Designing a nanobody against an ABM domain-containing protein

The target, an ABM domain-containing protein from Alphaproteobacteria: MDDQTLEIVTFKTVSDASPDAVLVAGQGILPWLHAQPGFLSRHLGQAEDGQWVDCVRWETKADAFAAADAIMSAPGAAAFMGVIEPGSVVMRHYHVTLAA

The starting nanobody (numbered sequentially, as is the target): QVQLVESGGGLVQAGGSLRLSCAASGSISSSAMMGWYRQAPGKQRELVATIFPTGGTEYADSVKGRFTISRDNAKNTVYLQMNSLKPEDTAVYYCRHLAWTRTTLDDYWGQGTQVTVSS

Backbone model:
């Protein structure tokens, strides 16, 4: 049974992180993400009020959770975590019921 | 919730050694990045050493070859072995636990332990 999962992470950045610095840091983990079982797509974006969203779609919820358990050892993870204001993170996982 | 308590700091002569310990209340997440940071008076807190969930390590250039980070999961403890200490290593040393959960990024810091290196 298909269990595609949309992983939505919202966060704010540390005060001296420019949008370009966040983009560079986000790109740094992309090779690792592409290698993860079940990775489908990623969209990293910023709202007008400065909040960021990282949207990753996975083949299954188990794939998303396995990646979350492993990401702290990914090349570039420390740099990406370094731009994030830690207390600002909210993560949710959604079962995908419609994709176009 | 994880509480981190550092110990092992103190006064040591240049060239000496200290071993810092960071004991966690409860289990350190098997997926946590653990790290040691330090802050000298009037300076920004800086990363000293990181140990990743896989056991890989990274070090600041200023301590590479002199400091070793390790973890003992059975004791819920992370260590920093500090050899060939220099006066510029004088700082408060903090332990950090950073891990994704299913809903957020958990970030815990210890209270710090003072290291003072005299010439």
């Amino acid at each position: 049974m298909d269990d595609q999962t949309l992983e939505i992470v919202t966060f704010k950045t540390v005060s001296d992180a420019s949008p370009d610095a966040v983009l560079v840091a986000g790109q740094g983990i992309l090779p690792w993400l592409h290698a993860q079982p079940g990775f489908l797509s990623r969209h990293l974006g910023q709202a007008e009020d400065g909040q960021w969203v990282d949207c990753v779609r996975w083949e299954t919820k188990a794939d998303a959770f396995a990646a979350a358990d492993a990401i702290m050892s990914a090349p570039g993870a420390a740099a990406f975590m370094g731009v994030i204001e830690p207390g600002s993170v909210v993560m949710r996982h959604y079962h995908v019921t419609l994709a176009a | 919730q994880v509480q981190l308590v550092e110990s092992g700091g103190g006064l040591v002569q240049a060239g000496g050694s200290l071993r810092l310990s960071c004991a966690a209340s409860g289990s350190i997440s098997s997926s946590a990045m653990m790290g040691w940071y330090r802050q000298a008076p009037g300076k920004q807190r800086e990363l000293v050493a990181t140990i990743f969930p896989t056991g890989g390590t990274e070090y600041a250039d200023s301590v590479k070859g002199r400091f070793t980070i390790s973890r003992d999961n059975a004791k819920n403890t992370v260590y920093l072995q500090m050899n060939s200490l220099k006066p510029e290593d004088t700082a408060v040393y903090y332990c950090r636990h950073l891990a994704w959960t299913r809903t957020t990024l958990d970030d815990y810091w210890g209270q710090g332990t003072q290291v003072t290196v005299s010439s």

All structures and binding outcomes here are computed predictions, not measurements.

Q: Does mutating the binder's Met33 to Ile improve predicted binding to the target?

A: No, it makes it much worse. Met33, in the CDR1 loop, rests against the target's Met72, Ala77 and Ala78. With Ile, no reliable bound arrangement emerges. A shorter side chain that branches near the backbone may fit this nonpolar patch poorly. The starting design remains the template, the best design so far, on which each variant is built.

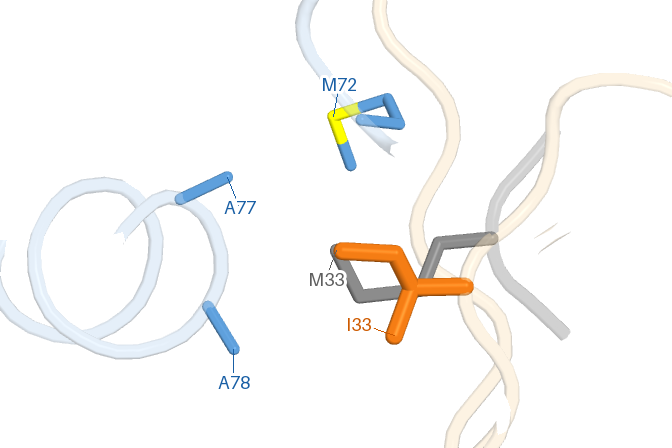
Met33 to Ile beside Met72, Ala77 and Ala78, with the old side chain gray, the new one orange and target residues blue. These views use one predicted model apiece and draw its polar contacts as dashes; the text counts only contacts that most of the models share.

Q: Is Thr103 to Glu, in CDR3, predicted to be a help, a hindrance or neither?

A: A hindrance. Both residues form a backbone-to-backbone hydrogen bond with Met91, on a target strand. Elsewhere, the binder's Gln44 gains a hydrogen bond to the target's Asp16, while its Thr54 loses packing and a backbone hydrogen bond with the target's Ser73. That distant loss may matter, but the local contacts don't explain the result.

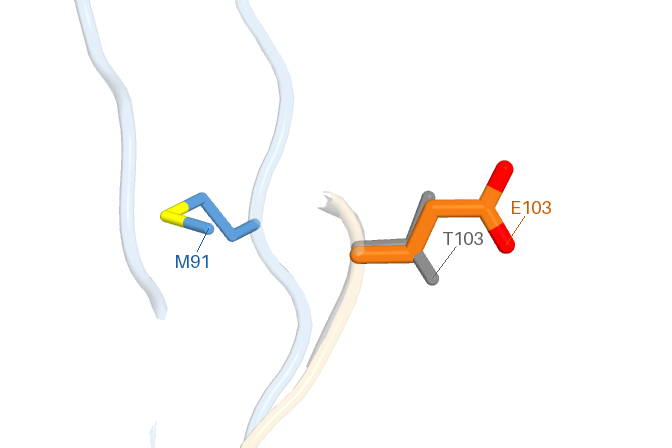
Thr103 to Glu beside the target's Met91.

Q: Does the variant combining Thr54 to Trp and Arg96 to Asn lose or gain predicted affinity relative to the template?

A: It loses a great deal. In CDR2, Thr54 hydrogen-bonds to the target's Ser73 through both backbone and side chain. Trp still touches Ser73 and bonds to its backbone, but the original bonding is gone, and the binder's Phe52 and Pro53 come away from Ser73. In CDR3, Arg96 only grazes the target's Pro86, and Asn makes no lasting contact. The bulky Trp may displace CDR2, though either mutation could be responsible.

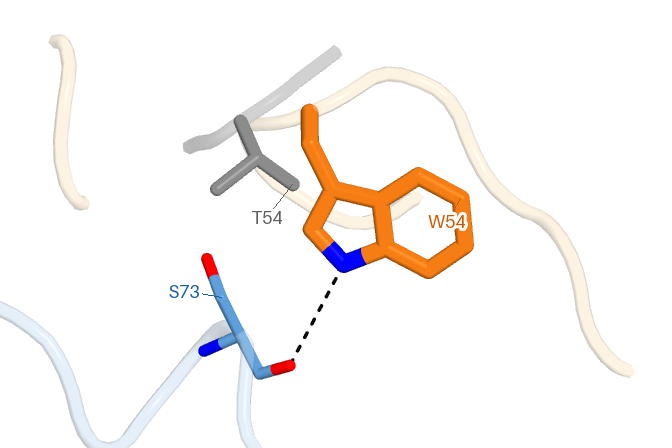
Thr54 to Trp beside the target's Ser73.

Q: If Met33 to His were the only difference from the template, would predicted binding remain the same?

A: No, it would decrease. His still contacts the target's Met72, Ala77 and Ala78, and adds a hydrogen bond to the Met72 backbone, while the binder's Trp100 reaches the target's Ala68. However, the binder's Ser31 loses its hydrogen bond to the target's Asp69, and Phe52 and Pro53 leave Ser73. A rigid, polar ring seems to fit here at its neighbors' expense.

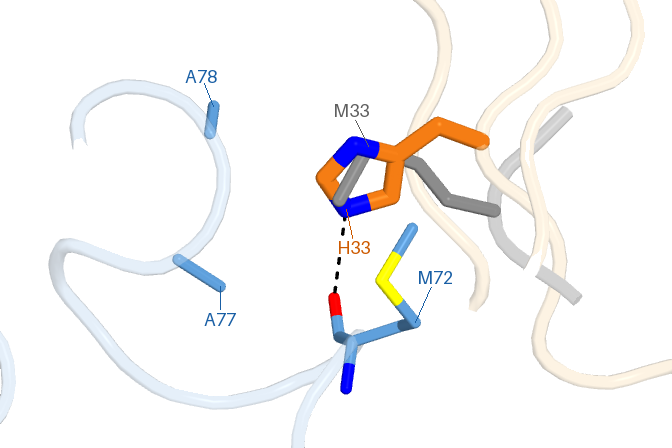
Met33 to His with the target's Met72, Ala77 and Ala78.

Q: What does Gly56 to Arg do to modelled binding?

A: It enhances it. Gly56, in CDR2, has no consistent contact with the target, whereas Arg hydrogen-bonds to the backbone of the target's Ser73. This residue lies where a helix gives way to a loop, and such places often leave carbonyl oxygens free for a long, positively charged donor. This variant becomes the template.

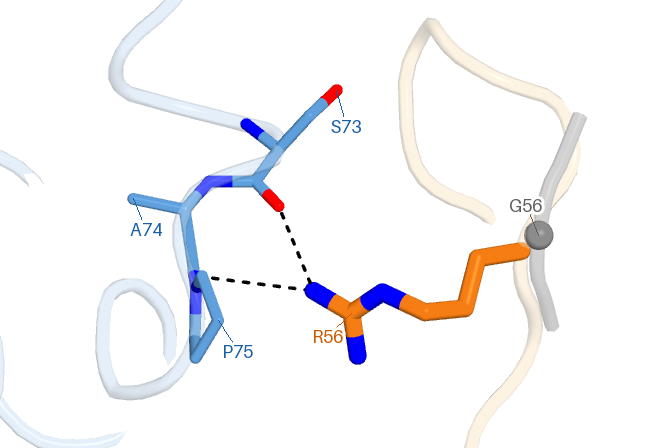
Gly56 to Arg near the target's Ser73, Ala74 and Pro75.

Q: Do Pro53 to Leu and Arg102 to Asn together improve predicted binding?

A: No, they make it far worse, and the complex cannot be modelled with confidence. Pro53 in CDR2 sits against the target's Met72 and Ser73. Arg102 in CDR3 lies on the target's Phe65 and forms a salt bridge with Asp69. Asn lacks the charge for that bridge, and Leu lacks proline's hold on loop shape. Either could account for the drop.

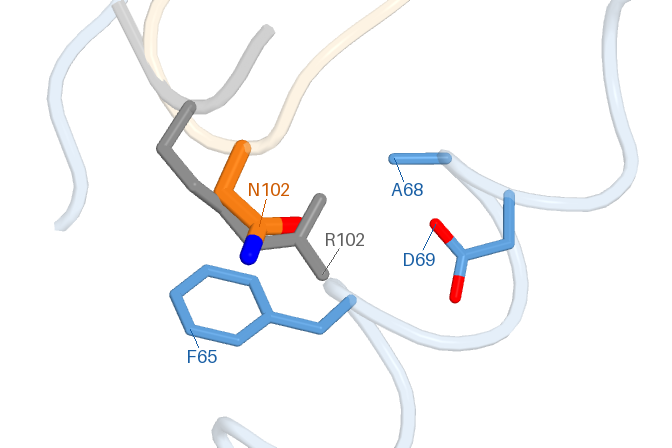
Arg102 to Asn near the target's Phe65, Ala68 and Asp69.

Q: What is the computed verdict on Phe52 to Ile with Thr104 to Leu: help, hindrance or neither?

A: A major hindrance. In the template, Phe52 of CDR2 touches the target's Ser73 and Ala78, and Thr104 of CDR3 hydrogen-bonds to the backbone of the target's Val89. The variant has no trustworthy placement on the target. It gives up both an aromatic face and a hydroxyl group, and their effects cannot be separated.

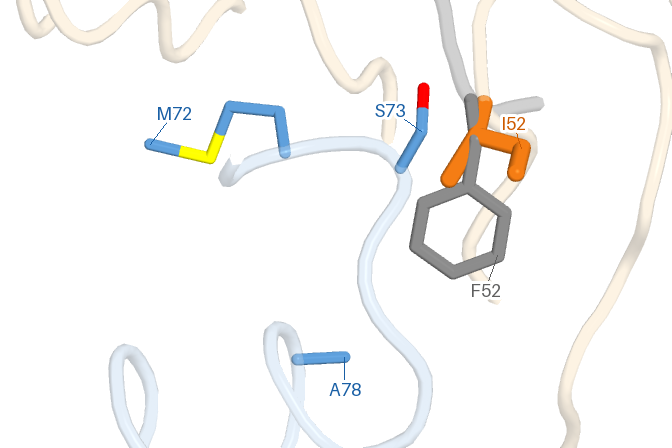
Phe52 to Ile near the target's Met72, Ser73 and Ala78.

Q: On the template carrying Arg56, does Met33 to Ile lose or gain predicted affinity?

A: It loses heavily. Ile keeps contact with the target's Met72 and Ala78 but misses Ala77. The binder's Ser31 also lets go of Asp69, and Thr54 loses its backbone hydrogen bond to Ser73. A poor fit at position 33 appears to loosen both CDR1 and CDR2.

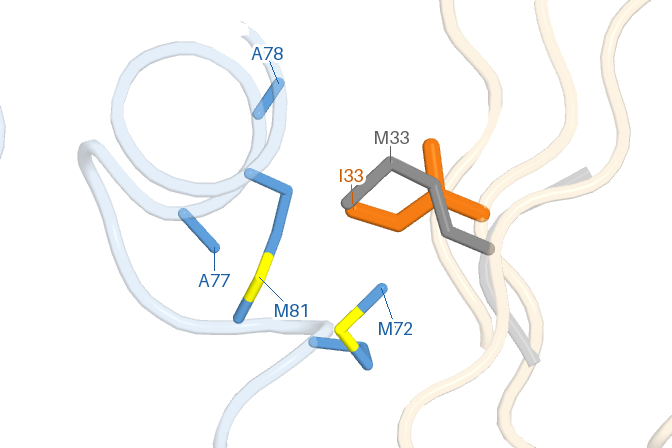
Met33 to Ile with the target's Met72, Ala77, Ala78 and Met81.

Q: With Met33 to Lys as the only change, would predicted binding stay the same?

A: No, it would fall. Lys holds on to the target's Met72 but not Ala77 or Ala78. The binder's Ser31 gains a hydrogen bond to Asp69 and Trp100 touches Ala68, but Phe52 loses Ser73 and Ala78, and Pro53 loses Ser73. Lys is long and flexible like Met, so its charged tip is probably what suits this greasy patch poorly.

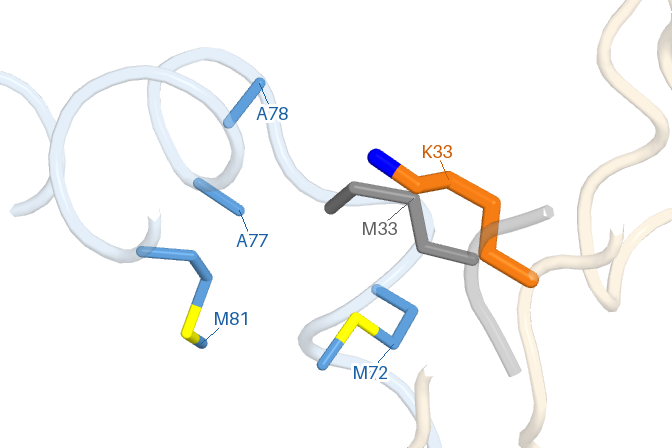
Met33 to Lys near the target's Met72, Ala77, Ala78 and Met81.

Q: How does Trp100 to Leu affect modelled binding?

A: It strengthens it. Trp100, in CDR3, spreads across the target's Val9, Ile71, Met72, Met81, Val89 and Met91. Leu keeps Met72 and Met91 and adds Ala68. Meanwhile the binder's Ser31 stops packing against Asp69, and Thr104 loses its hydrogen bond to Val89. This thinner set of contacts doesn't explain the gain, though a smaller hydrophobic side chain may settle between helix and strand more easily. Leu100 joins the template.

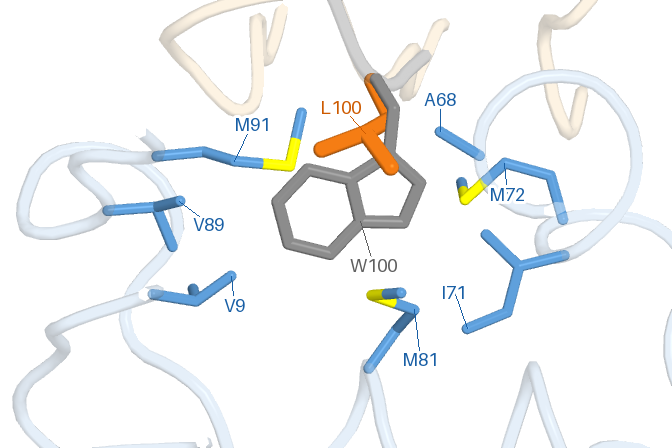
Trp100 to Leu among the target's Val9, Ala68, Ile71, Met72, Met81, Val89 and Met91.

Q: With Leu100 in place, does Met33 to Ile improve predicted binding?

A: No, it makes it much worse. Ile touches only the target's Met72, leaving Ala77 and Ala78, and the binder's Pro53 and Thr54 lose their hold on Ser73. The smaller residue at position 100 does not appear to make Ile any more welcome.

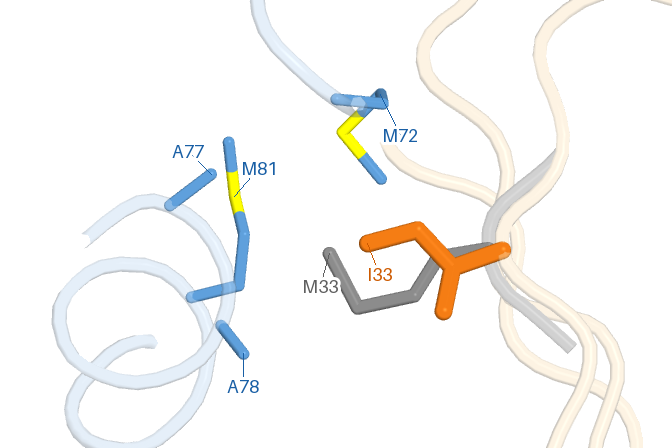
Met33 to Ile beside the target's Met72, Ala77, Ala78 and Met81.

Q: Are Ser31 to Asn and Thr54 to Asn, taken together, expected to help, hinder or do neither?

A: They help. Ser31, in CDR1, now only brushes the target's Asp69 and Met72. Asn lies against both and hydrogen-bonds to the backbone of Ala68, plausibly because its amide reaches farther. Asn54 keeps Thr's packing and backbone hydrogen bond with Ser73. The binder's Met33 also gains the target's Met81, while Leu98 loses Met72. The new contacts point toward Asn31, but neither mutation is tested alone. Both enter the template.

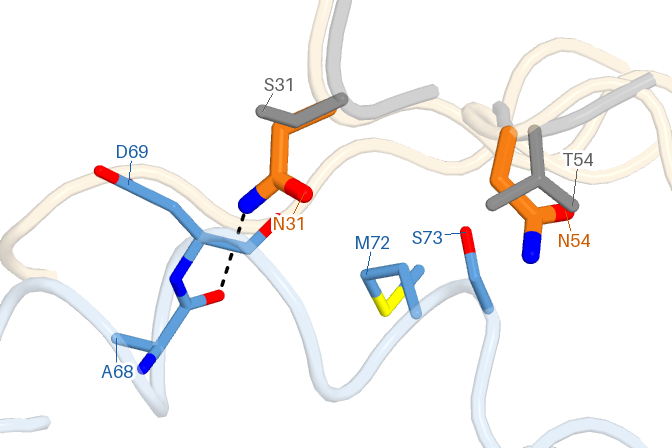
Ser31 to Asn and Thr54 to Asn with the target's Ala68, Asp69, Met72 and Ser73.

Q: Does the Met33 to Tyr variant lose or gain computed affinity?

A: It loses affinity. Tyr retains the target's Met72 and Ala78 but gives up Ala77 and Met81. The binder's Leu98 regains Met72 as Asn31 loses it. A broad, stiff ring probably cannot follow this surface as Met does.

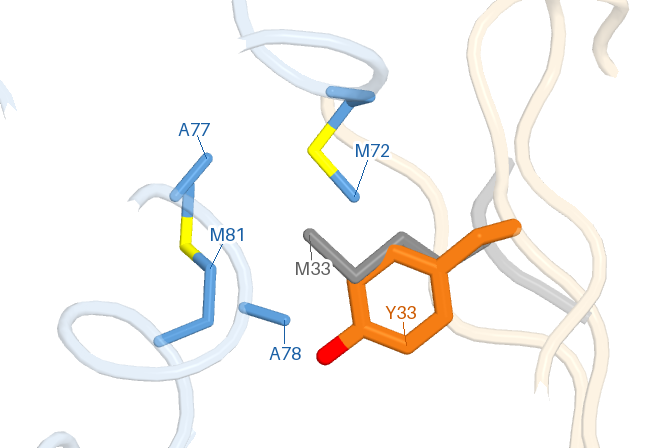
Met33 to Tyr near the target's Met72, Ala77, Ala78 and Met81.

Q: If Arg56 to Phe and Leu105 to Ile were the only differences, would predicted binding hold steady?

A: No, it would drop sharply, with no dependable bound structure. In the template, Arg56 hydrogen-bonds to the backbone of the target's Ser73 and Ala74, which a Phe side chain cannot do. Leu105, in CDR3, nestles against the target's Met81, Pro86 and Val89, where Ile's different branching may fit less well. The share due to each is unknown.

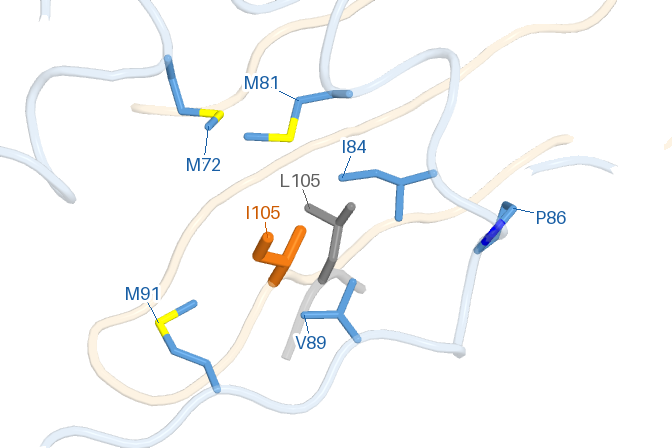
Leu105 to Ile near the target's Met81, Pro86 and Val89.

Q: What do Asn31 to Ser and Met33 to Ile together do to modelled binding?

A: They impair it severely. Ser loses the hydrogen bond to the target's Ala68 and scarcely reaches Asp69 and Met72, while Ile keeps only Met72. The binder's Arg56 loses its bond to Ala74, and Leu98 trades Met81 for Met72. Ile33 alone causes large predicted losses on earlier templates, so it may be enough to explain this one.

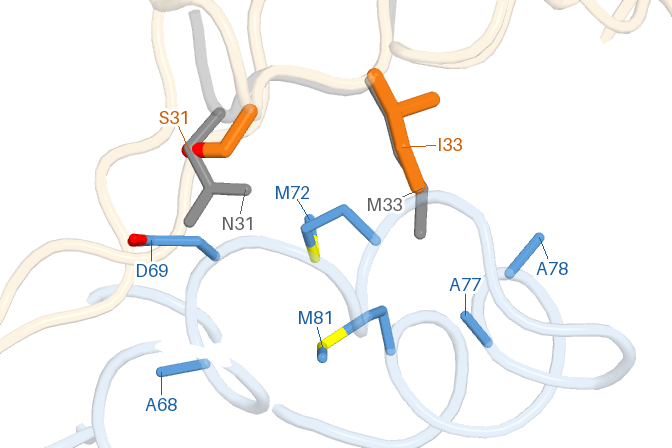
Asn31 to Ser and Met33 to Ile with the target's Ala68, Asp69, Met72, Ala77, Ala78 and Met81.

Q: Does Thr103 to Val with Leu105 to Arg improve predicted binding?

A: No, it makes it worse. Val103 loses the backbone pairing with the target's Met91. Arg105 touches Val89 and hydrogen-bonds to its backbone, but abandons Met81 and Pro86. The binder's Thr50, Arg56 and Leu100 pick up the target's Ala78, Pro75 and Met81 respectively, while Asn31 loses its contacts. The nanobody seems to shift, perhaps because of a charge on a hydrophobic patch, though Val103 could also be the cause.

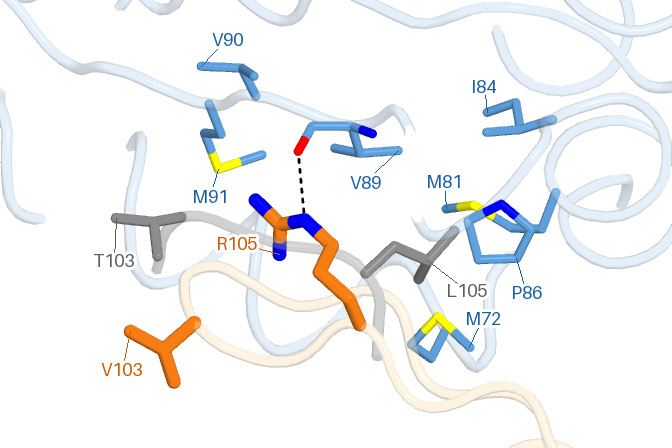
Thr103 to Val and Leu105 to Arg near the target's Met81, Pro86, Val89 and Met91.

Q: Is Leu98 to Ile a predicted help, a hindrance or neither?

A: A large hindrance. Leu98, in CDR3, leans on the target's Met81 and Pro86, whereas Ile touches Met72 instead. The binder's Met33 also loses Met81, and Asn31's hydrogen bond moves from the backbone of Ala68 to that of Asp69. Leu and Ile are alike in size and greasiness, so the position of the branch probably matters.

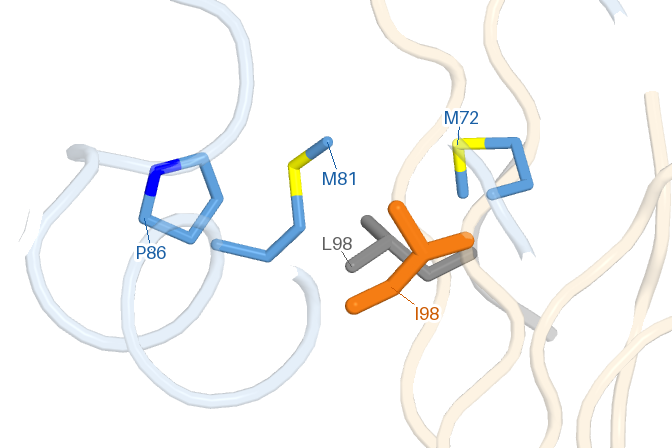
Leu98 to Ile with the target's Met72, Met81 and Pro86.

Q: Does the variant with Asn31 to Val and Arg56 to Ile lose or gain predicted affinity?

A: It loses affinity. Val31 still touches the target's Asp69 but loses Met72 and the hydrogen bond to Ala68. Ile56 has no stable contact, so the bonds to Ser73 and Ala74 disappear. The binder's Met33 also loses Met81, and Leu100 loses Met72. Both mutations remove side-chain hydrogen-bond donors, and either may contribute.

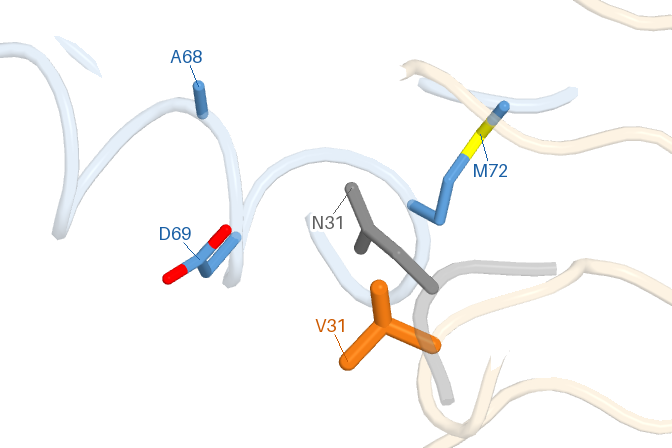
Asn31 to Val beside the target's Ala68, Asp69 and Met72.

The best design overall carries Ser31 to Asn, Thr54 to Asn, Gly56 to Arg and Trp100 to Leu. It is predicted to bind far better than the start, with a confidently modelled interface.

Its sequence: QVQLVESGGGLVQAGGSLRLSCAASGSISSNAMMGWYRQAPGKQRELVATIFPNGRTEYADSVKGRFTISRDNAKNTVYLQMNSLKPEDTAVYYCRHLALTRTTLDDYWGQGTQVTVSS

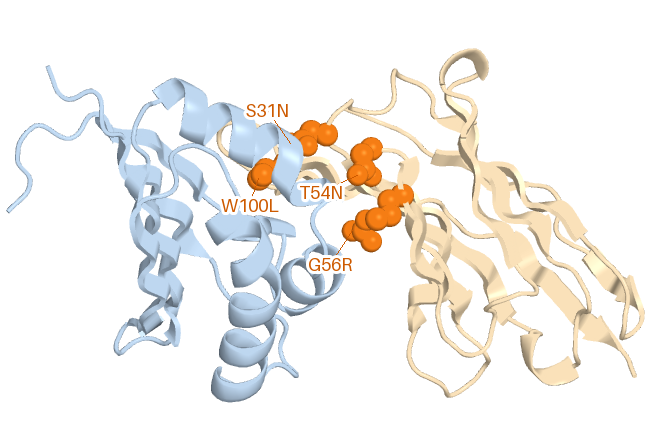
The whole final complex, with the target pale blue, the binder pale orange and the side chains that differ from the start as orange spheres.

Q: What does this target want from a binder?

A: The predictions favor well-fitted nonpolar side chains over the target's Met72, Ala77, Ala78, Met81, Pro86 and Met91. The binder's flexible Met33 does better than Ile, His, Lys or Tyr. Leu is favored over Ile at position 98 and over Trp at 100. Leu105 covers the target's Met81, Pro86 and Val89, though it is only changed alongside other mutations.

Around this core, the predictions favor hydrogen bonds to the target's backbone: Arg56 to Ser73 and Ala74, and, with less isolated evidence, Asn31 to Ala68 and Asn54 to Ser73. The favored design also keeps Phe52 and Pro53 against Ser73, Arg102's salt bridge with Asp69, Thr103's backbone pairing with Met91, and Asp107 against Pro86.

They disfavor rings, charge or early branching at binder position 33, Ile at 98 and Glu at 103. Paired mutations also suggest avoiding great bulk at 54 and nonpolar replacements at 31 and 56. A new contact is a poor bargain when it appears to pull neighboring loops off the target.